Target, TrpR YerC/YecD from the Microgenomates group: MQVSKRQVNPNLKKQIYQLLYQVLADIRSKKEAKTFLNEVLTEAELEMLAKRLGAAYYLDKGRSYSNIKTNLKLSSATISSVAEQMKKGKGFEIALNKIRAEEWASKWAEKITKGFKGKK

Starting binder, a 124-residue nanobody: QVQLVESGGGLVQAGGSLRLSCAASGRTFNIKVMGWFRRAPGKEREFVATILWSSGNTFYTDSVKGRFTISRDHAKNTVSLQMNSLRPEDTAVYYCAALAVYFTGGKLQPSEYWGQGTRVTVSA

Predicted complex (target, then binder):
Amino acid sequence: MQVSKRQVNPNLKKQIYQLLYQVLADIRSKKEAKTFLNEVLTEAELEMLAKRLGAAYYLDKGRSYSNIKTNLKLSSATISSVAEQMKKGKGFEIALNKIRAEEWASKWAEKITKGFKGKK
Amino acid sequence: QVQLVESGGGLVQAGGSLRLSCAASGRTFNIKVMGWFRRAPGKEREFVATILWSSGNTFYTDSVKGRFTISRDHAKNTVSLQMNSLRPEDTAVYYCAALAVYFTGGKLQPSEYWGQGTRVTVSA
């Protein structure tokens, strides 16, 4: 029995990647992102994406490899790969900056509810 | 970078309702919170309501809880304030506010944007 694998035409490969980038850039809400990710990805694909982002988040917060490994059920090799990519690339920084901005805004909103009187 | 335009103010009798609207334009992708503040005659500006843009979580000052509802529309980049059971004490200029968060040189840079205000008068 013969199994053959055919490589995707380079122009077609470029095209489908560009479609993916465009779709992601056009998602406008958390609800839309959730539906897209849950319905388009397999459970395993989504879990690994979420775990890689989670590892980057906890590394940024200063958690130990041991803590992250135990809580996220990741290998040390995966955690090291995420840590290296955080230092070398921009992808995790883009994501972490969005998370940091959201956390800052949430804290700001809580503070303004409790303490803002408009005295000045 | 962000412009806010309020609408929907006016004169209403006590017990009545008004709906304020605020449209954001410009670089709205970085907006993380929108909300409403008000300034009554002779008083300082006070917090009324906010909504977290992504989660939809809402926060209200105590005097408006149960009467006012803040909501958002992602497609139109608008925030609205439904004001029910209005009282004379609600008379104020209502300001739309937005908090955008940017990163410049790796540093978190919050910026506040304000509308011009819309007058709400509640008559006895």

The site was a largely helical stretch of the target from N97 to K119, with a small patch near S29. Binder L99, V101, L108 and P110 gathered around target W104, while binder K32, V33 and L52 covered target A105. The binder's framework residues F37 and F47 met target I112 and F116. Numbering is sequential along each chain and follows no antibody scheme.

All structures and binding effects described here were computed, and none was measured. Each design was built on the parent sequence, meaning the best one so far, and compared with it.

The L52N change was classified as strongly affinity-reducing in the prediction. In CDR2, L52 had rested against target A105 and S106, and with asparagine no reliable bound arrangement emerged. A polar amide may be a poor substitute for leucine against such small side chains.

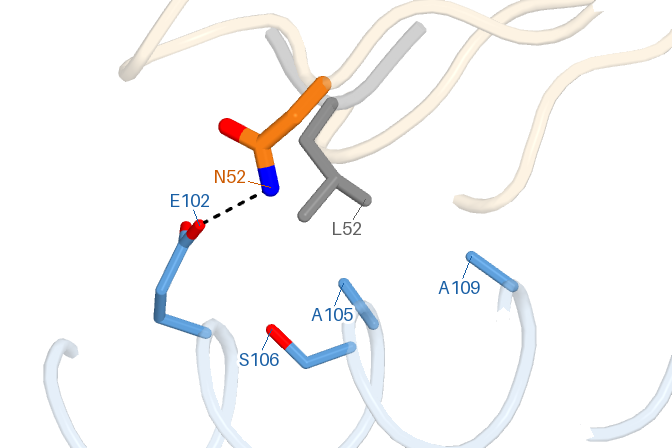
L52N near target E102, A105, S106 and A109, with the old side chain gray, the new one orange and target residues blue. In every panel, a dashed line is a polar contact in that particular model; some don't hold up in repeat predictions, and the text doesn't count them.

Predicted binding after L52N with F103H was sharply reduced. F103, in CDR3, had lain against target N97 and R100, but the double mutant could not be placed with confidence. Since L52N alone had done similar damage, this said little about histidine.

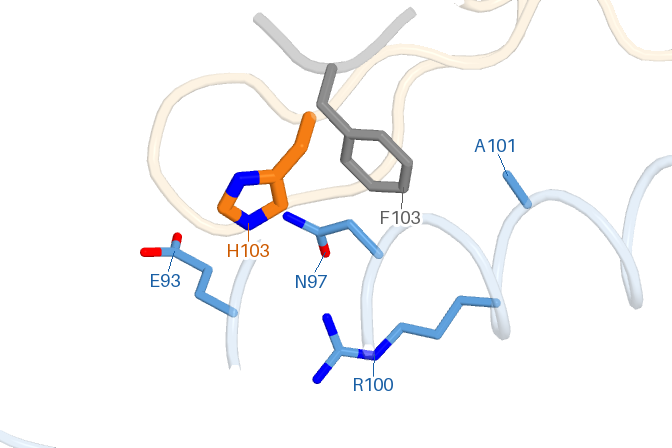
F103H beside target E93, N97, R100 and A101.

Under K32R with S54I, modelled binding improved. In CDR1, K32 had touched target A105; arginine kept that contact, reached A101 and formed a salt bridge with E102, though it came near the like-charged K98. In CDR2, S54 had only grazed target K30 and E102, whereas isoleucine settled against E102. Binder E44 lost contact with target K119. Either the charge pair or the added packing could explain the gain, and both changes entered the parent sequence.

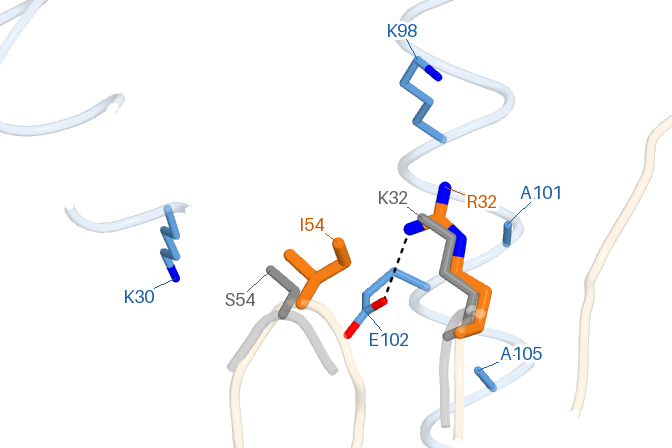
K32R and S54I among target K30, K98, A101, E102 and A105.

F59M with L108W yielded a much looser predicted binder. F59 in CDR2 had covered target A109, E110 and T113, and L108 in CDR3 had met target W104. No convincing complex remained. The new tryptophan may have crowded the interface, but the changes were not tested separately.

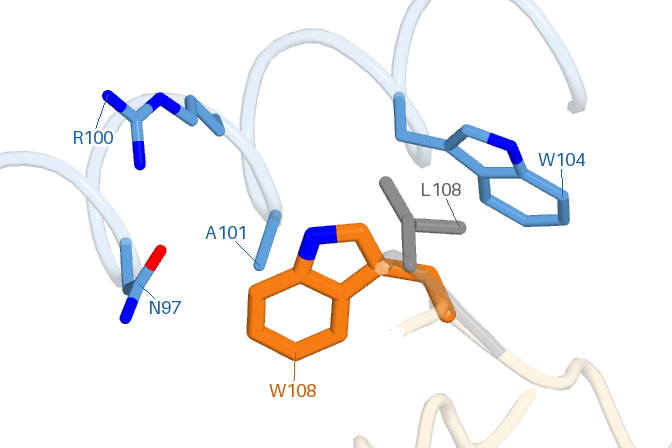
L108W beside target N97, R100, A101 and W104.

Per the model, F103Y probably did not alter affinity. Tyrosine stayed against target N97 and R100 but lost A101, while binder F37 gained contact with target F116. The shared aromatic ring seemed sufficient, and the parent sequence kept phenylalanine.

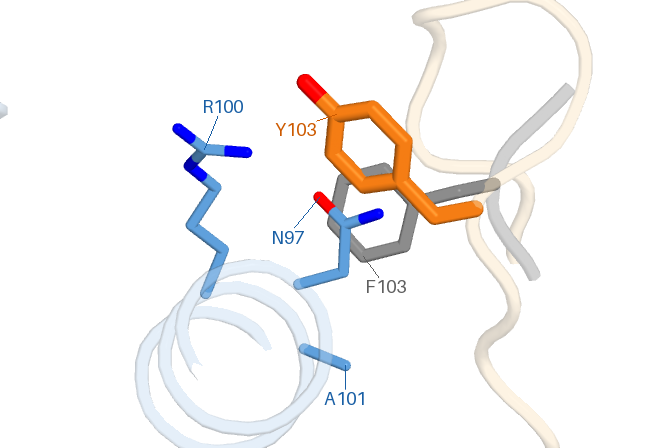
F103Y beside target N97, R100 and A101.

R32H with T50I was classed as affinity-reducing in the calculation. Histidine replaced the salt bridge to target E102 with a hydrogen bond and lost A105. In CDR2, T50 had skimmed target W108 and A109, while isoleucine packed against target A109 and I112; binder F59 also lost target E110. Losing the charge pair may have outweighed the new packing, although neither change was isolated.

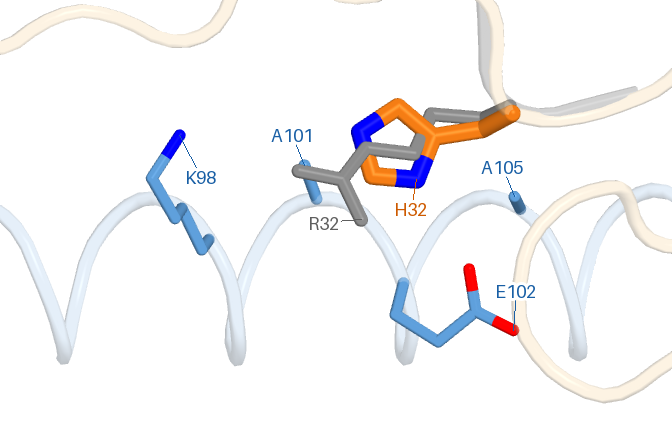
R32H near target K98, A101, E102 and A105.

Computed binding after L52Y fell steeply. Leucine's fit against target A105 and S106 gave way to a complex too uncertain to interpret. Together with the asparagine result, this suggested a spot suited to a nonpolar side chain of moderate size.

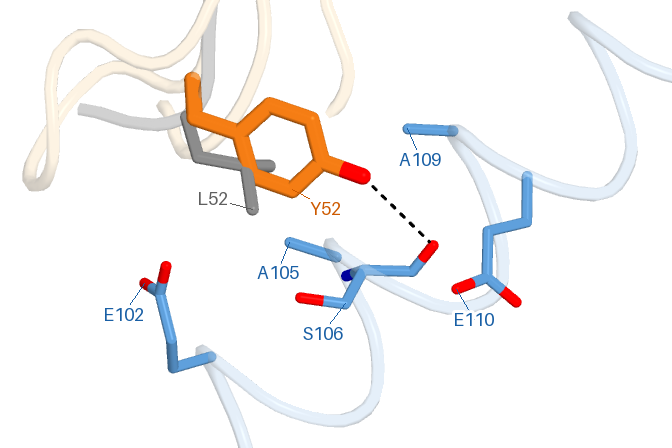
L52Y near target E102, A105, S106, A109 and E110.

Under T104V, predicted binding was preserved. Neither threonine nor valine at this CDR3 position made a lasting contact with the target, which probably explains why exchanging a hydroxyl for a methyl mattered little. The change was not kept.

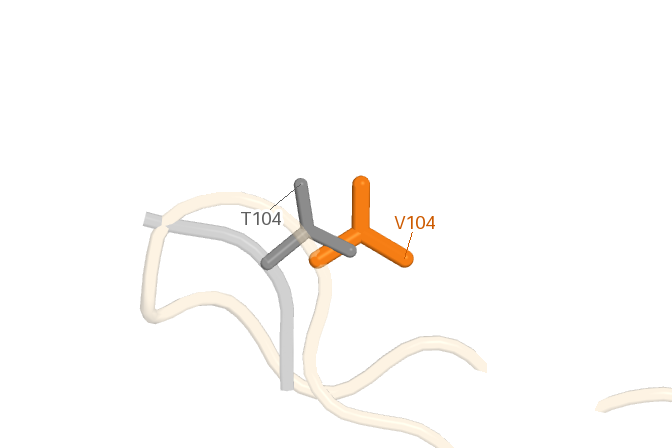
T104V, with no target residue close enough to be drawn.

V33I yielded a binder modelled as equivalent to the parent sequence. Both side chains at this CDR1 position lay against target A105 and W108. The extra carbon apparently fitted without reaching anything new, and valine stayed.

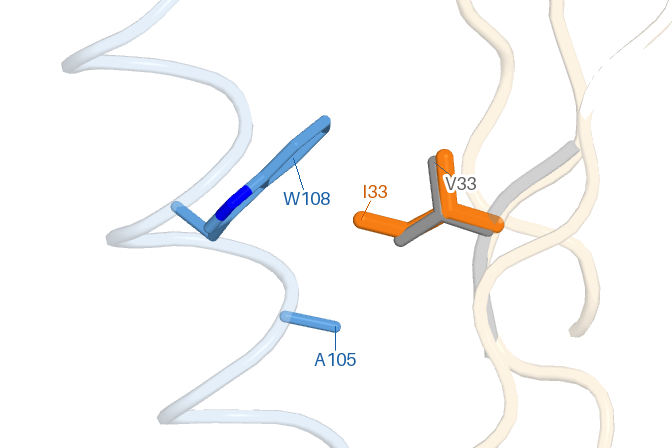
V33I beside target A105 and W108.

According to the model, E112I boosted affinity. This CDR3 glutamate had made no stable target contact, whereas isoleucine reached target W108. Binder F37 gained target F116 and binder L99 gained target A105, while binder V101 lost target W104. Covering the indole ring of W108 with a nonpolar side chain plausibly supplied the benefit, and E112I joined the parent sequence.

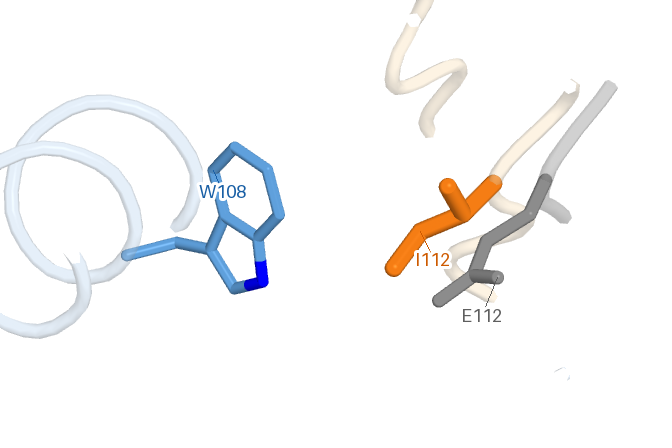
E112I beside target W108.

R32T was predicted to be strongly affinity-reducing. Threonine still touched target A101 and A105, but the salt bridge to E102 disappeared, and binder L99 lost target A105. New contacts from binder L52 to target E102 and A105, and a hydrogen bond from binder S55 to E102, did not compensate. This pointed to arginine's charge and reach as its main contribution.

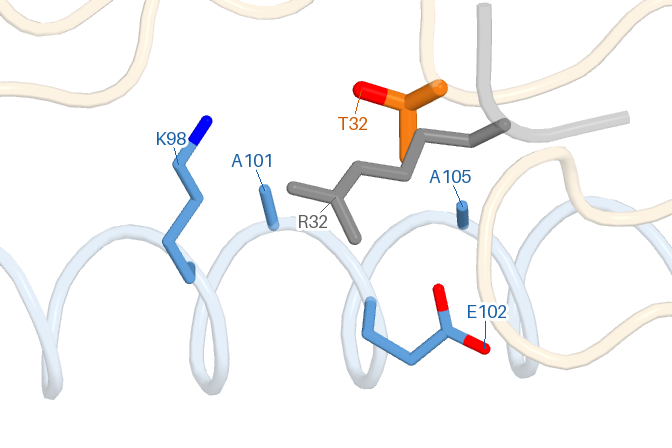
R32T near target K98, A101, E102 and A105.

Modelled binding after V101L with I112W, both in CDR3, was reduced. Leucine added target W104 and A105 to valine's contact with A101, and tryptophan met target W108 as isoleucine had. Binder R32 and L99 lost target A105, while binder L52 gained it. The added bulk may have displaced neighbours, but the loss could not be assigned to either change.

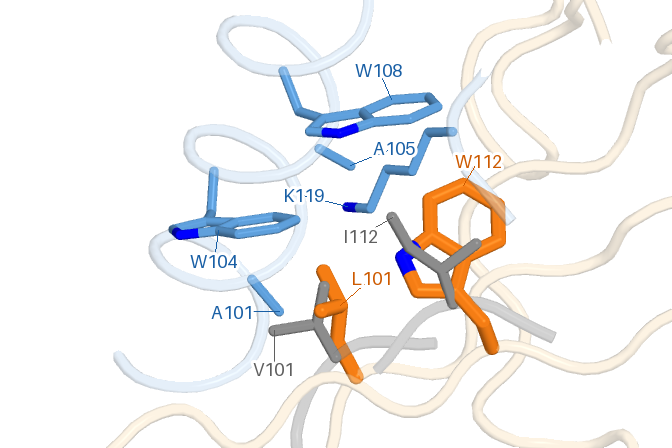
V101L and I112W among target A101, W104, A105, W108 and K119.

Under F103Y, now on the parent sequence carrying E112I, computed binding held steady. Tyrosine retained target N97 and R100 and added a hydrogen bond to R100. Binder I54, V101 and L108 gained target K30, W104 and R100, respectively. These additions did not explain the flat result, and the change was left out.

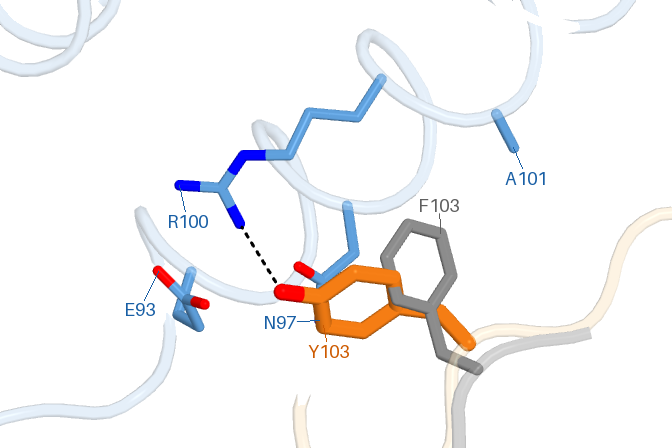
F103Y near target E93, N97, R100 and A101.

F59H yielded a predicted affinity on a par with the parent sequence. Histidine kept target A109 but lost E110, while binder I54 gained target K30. A smaller, more polar ring seemed adequate here, though it was not carried forward.

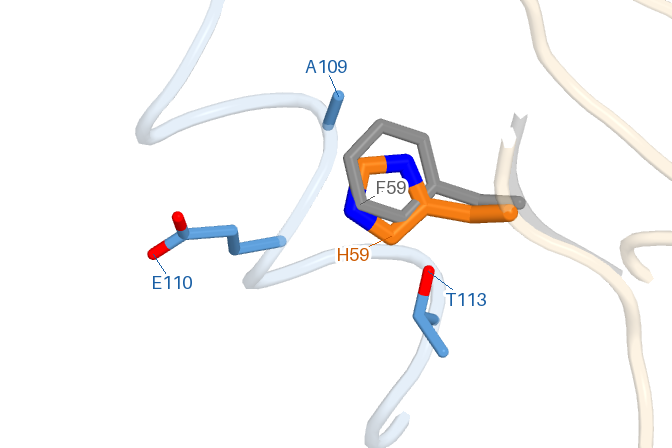
F59H beside target A109, E110 and T113.

Per the model, R32G lowered affinity greatly, leaving no dependable binding geometry. Glycine removed the side chain that had covered target A101 and A105 and paired with E102. It may also have made CDR1 more flexible.

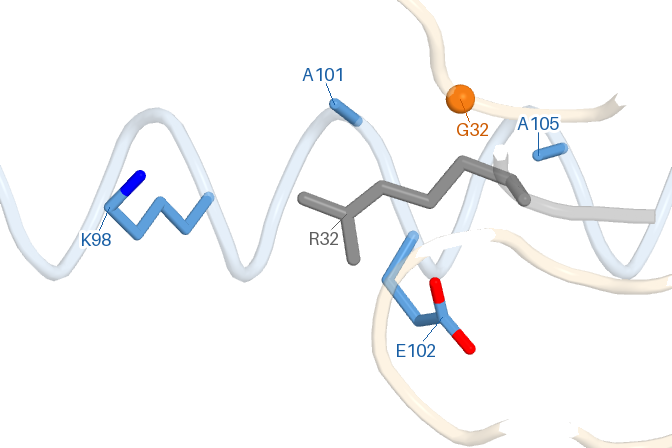
R32G near target K98, A101, E102 and A105.

L99E was computed to be severely affinity-reducing. In CDR3, leucine had nestled among target W104, A105 and W108, and the glutamate variant found no trustworthy placement. Burying a carboxylate in that nonpolar patch would probably cost hydration without supplying a charge partner.

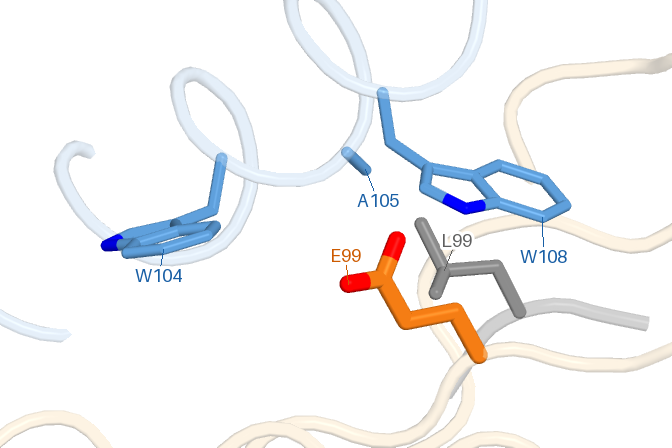
L99E among target W104, A105 and W108.

Predicted binding after L52Y, repeated on the parent sequence carrying E112I, was greatly reduced. Leucine had contacted only target S106 in this background, yet tyrosine again left the complex unresolved. Limited room seemed a likelier cause than the loss of that contact alone.

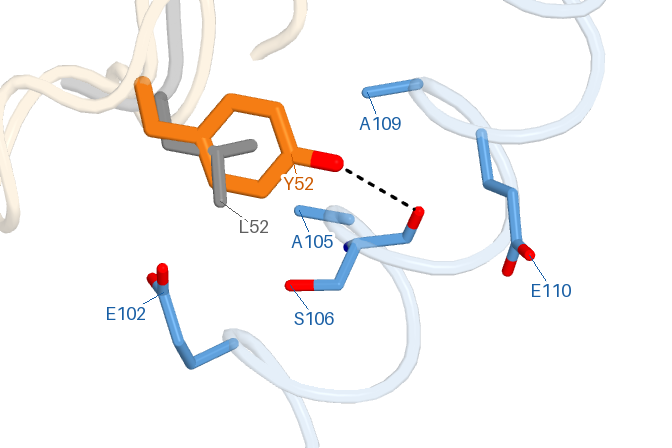
L52Y beside target E102, A105, S106, A109 and E110.

Under P110N, modelled binding improved. Asparagine at this CDR3 position lay against target W104, as proline had, while binder I54 gained target K30 and binder V101 regained W104. Releasing proline's backbone constraint may have let the loop settle better, although the residue's own contacts did not explain the gain. The change was kept.

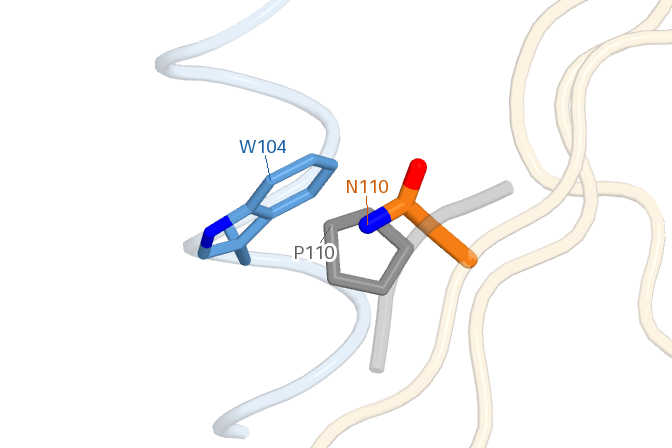
P110N beside target W104.

The best design combined K32R, S54I, P110N and E112I. It was predicted to bind far better than the starting nanobody, with moderate confidence in the modelled interface.

Final sequence: QVQLVESGGGLVQAGGSLRLSCAASGRTFNIRVMGWFRRAPGKEREFVATILWISGNTFYTDSVKGRFTISRDHAKNTVSLQMNSLRPEDTAVYYCAALAVYFTGGKLQNSIYWGQGTRVTVSA

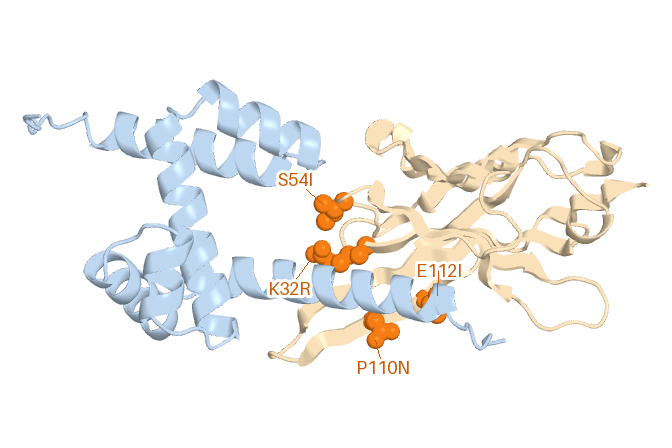
The whole final complex, with the target pale blue, the binder pale orange and the side chains that differ from the start as orange spheres.

Overall, the predictions favored nonpolar cover over target W104, A105 and W108, next to a salt bridge with target E102. On the binder, that meant leucine at 99, valine or isoleucine at 33, isoleucine at 112 and the long, positive arginine at 32. They also favored leucine at 52 and asparagine over proline at 110, while isoleucine at 54 was supported only in company with K32R. Binder V101 and L108 completed the cover of target W104, and framework F37 and F47 stayed against target I112, though neither phenylalanine was varied. Binder position 103 accepted phenylalanine or tyrosine, and 59 accepted phenylalanine or histidine.

The predictions disfavored short, uncharged residues at binder position 32, asparagine or tyrosine at 52, and a negative charge at 99. Extra bulk at 50, 101, 108 or 112 also accompanied losses, as did histidine at 32 and methionine at 59, but only in paired changes, so those warnings were less certain.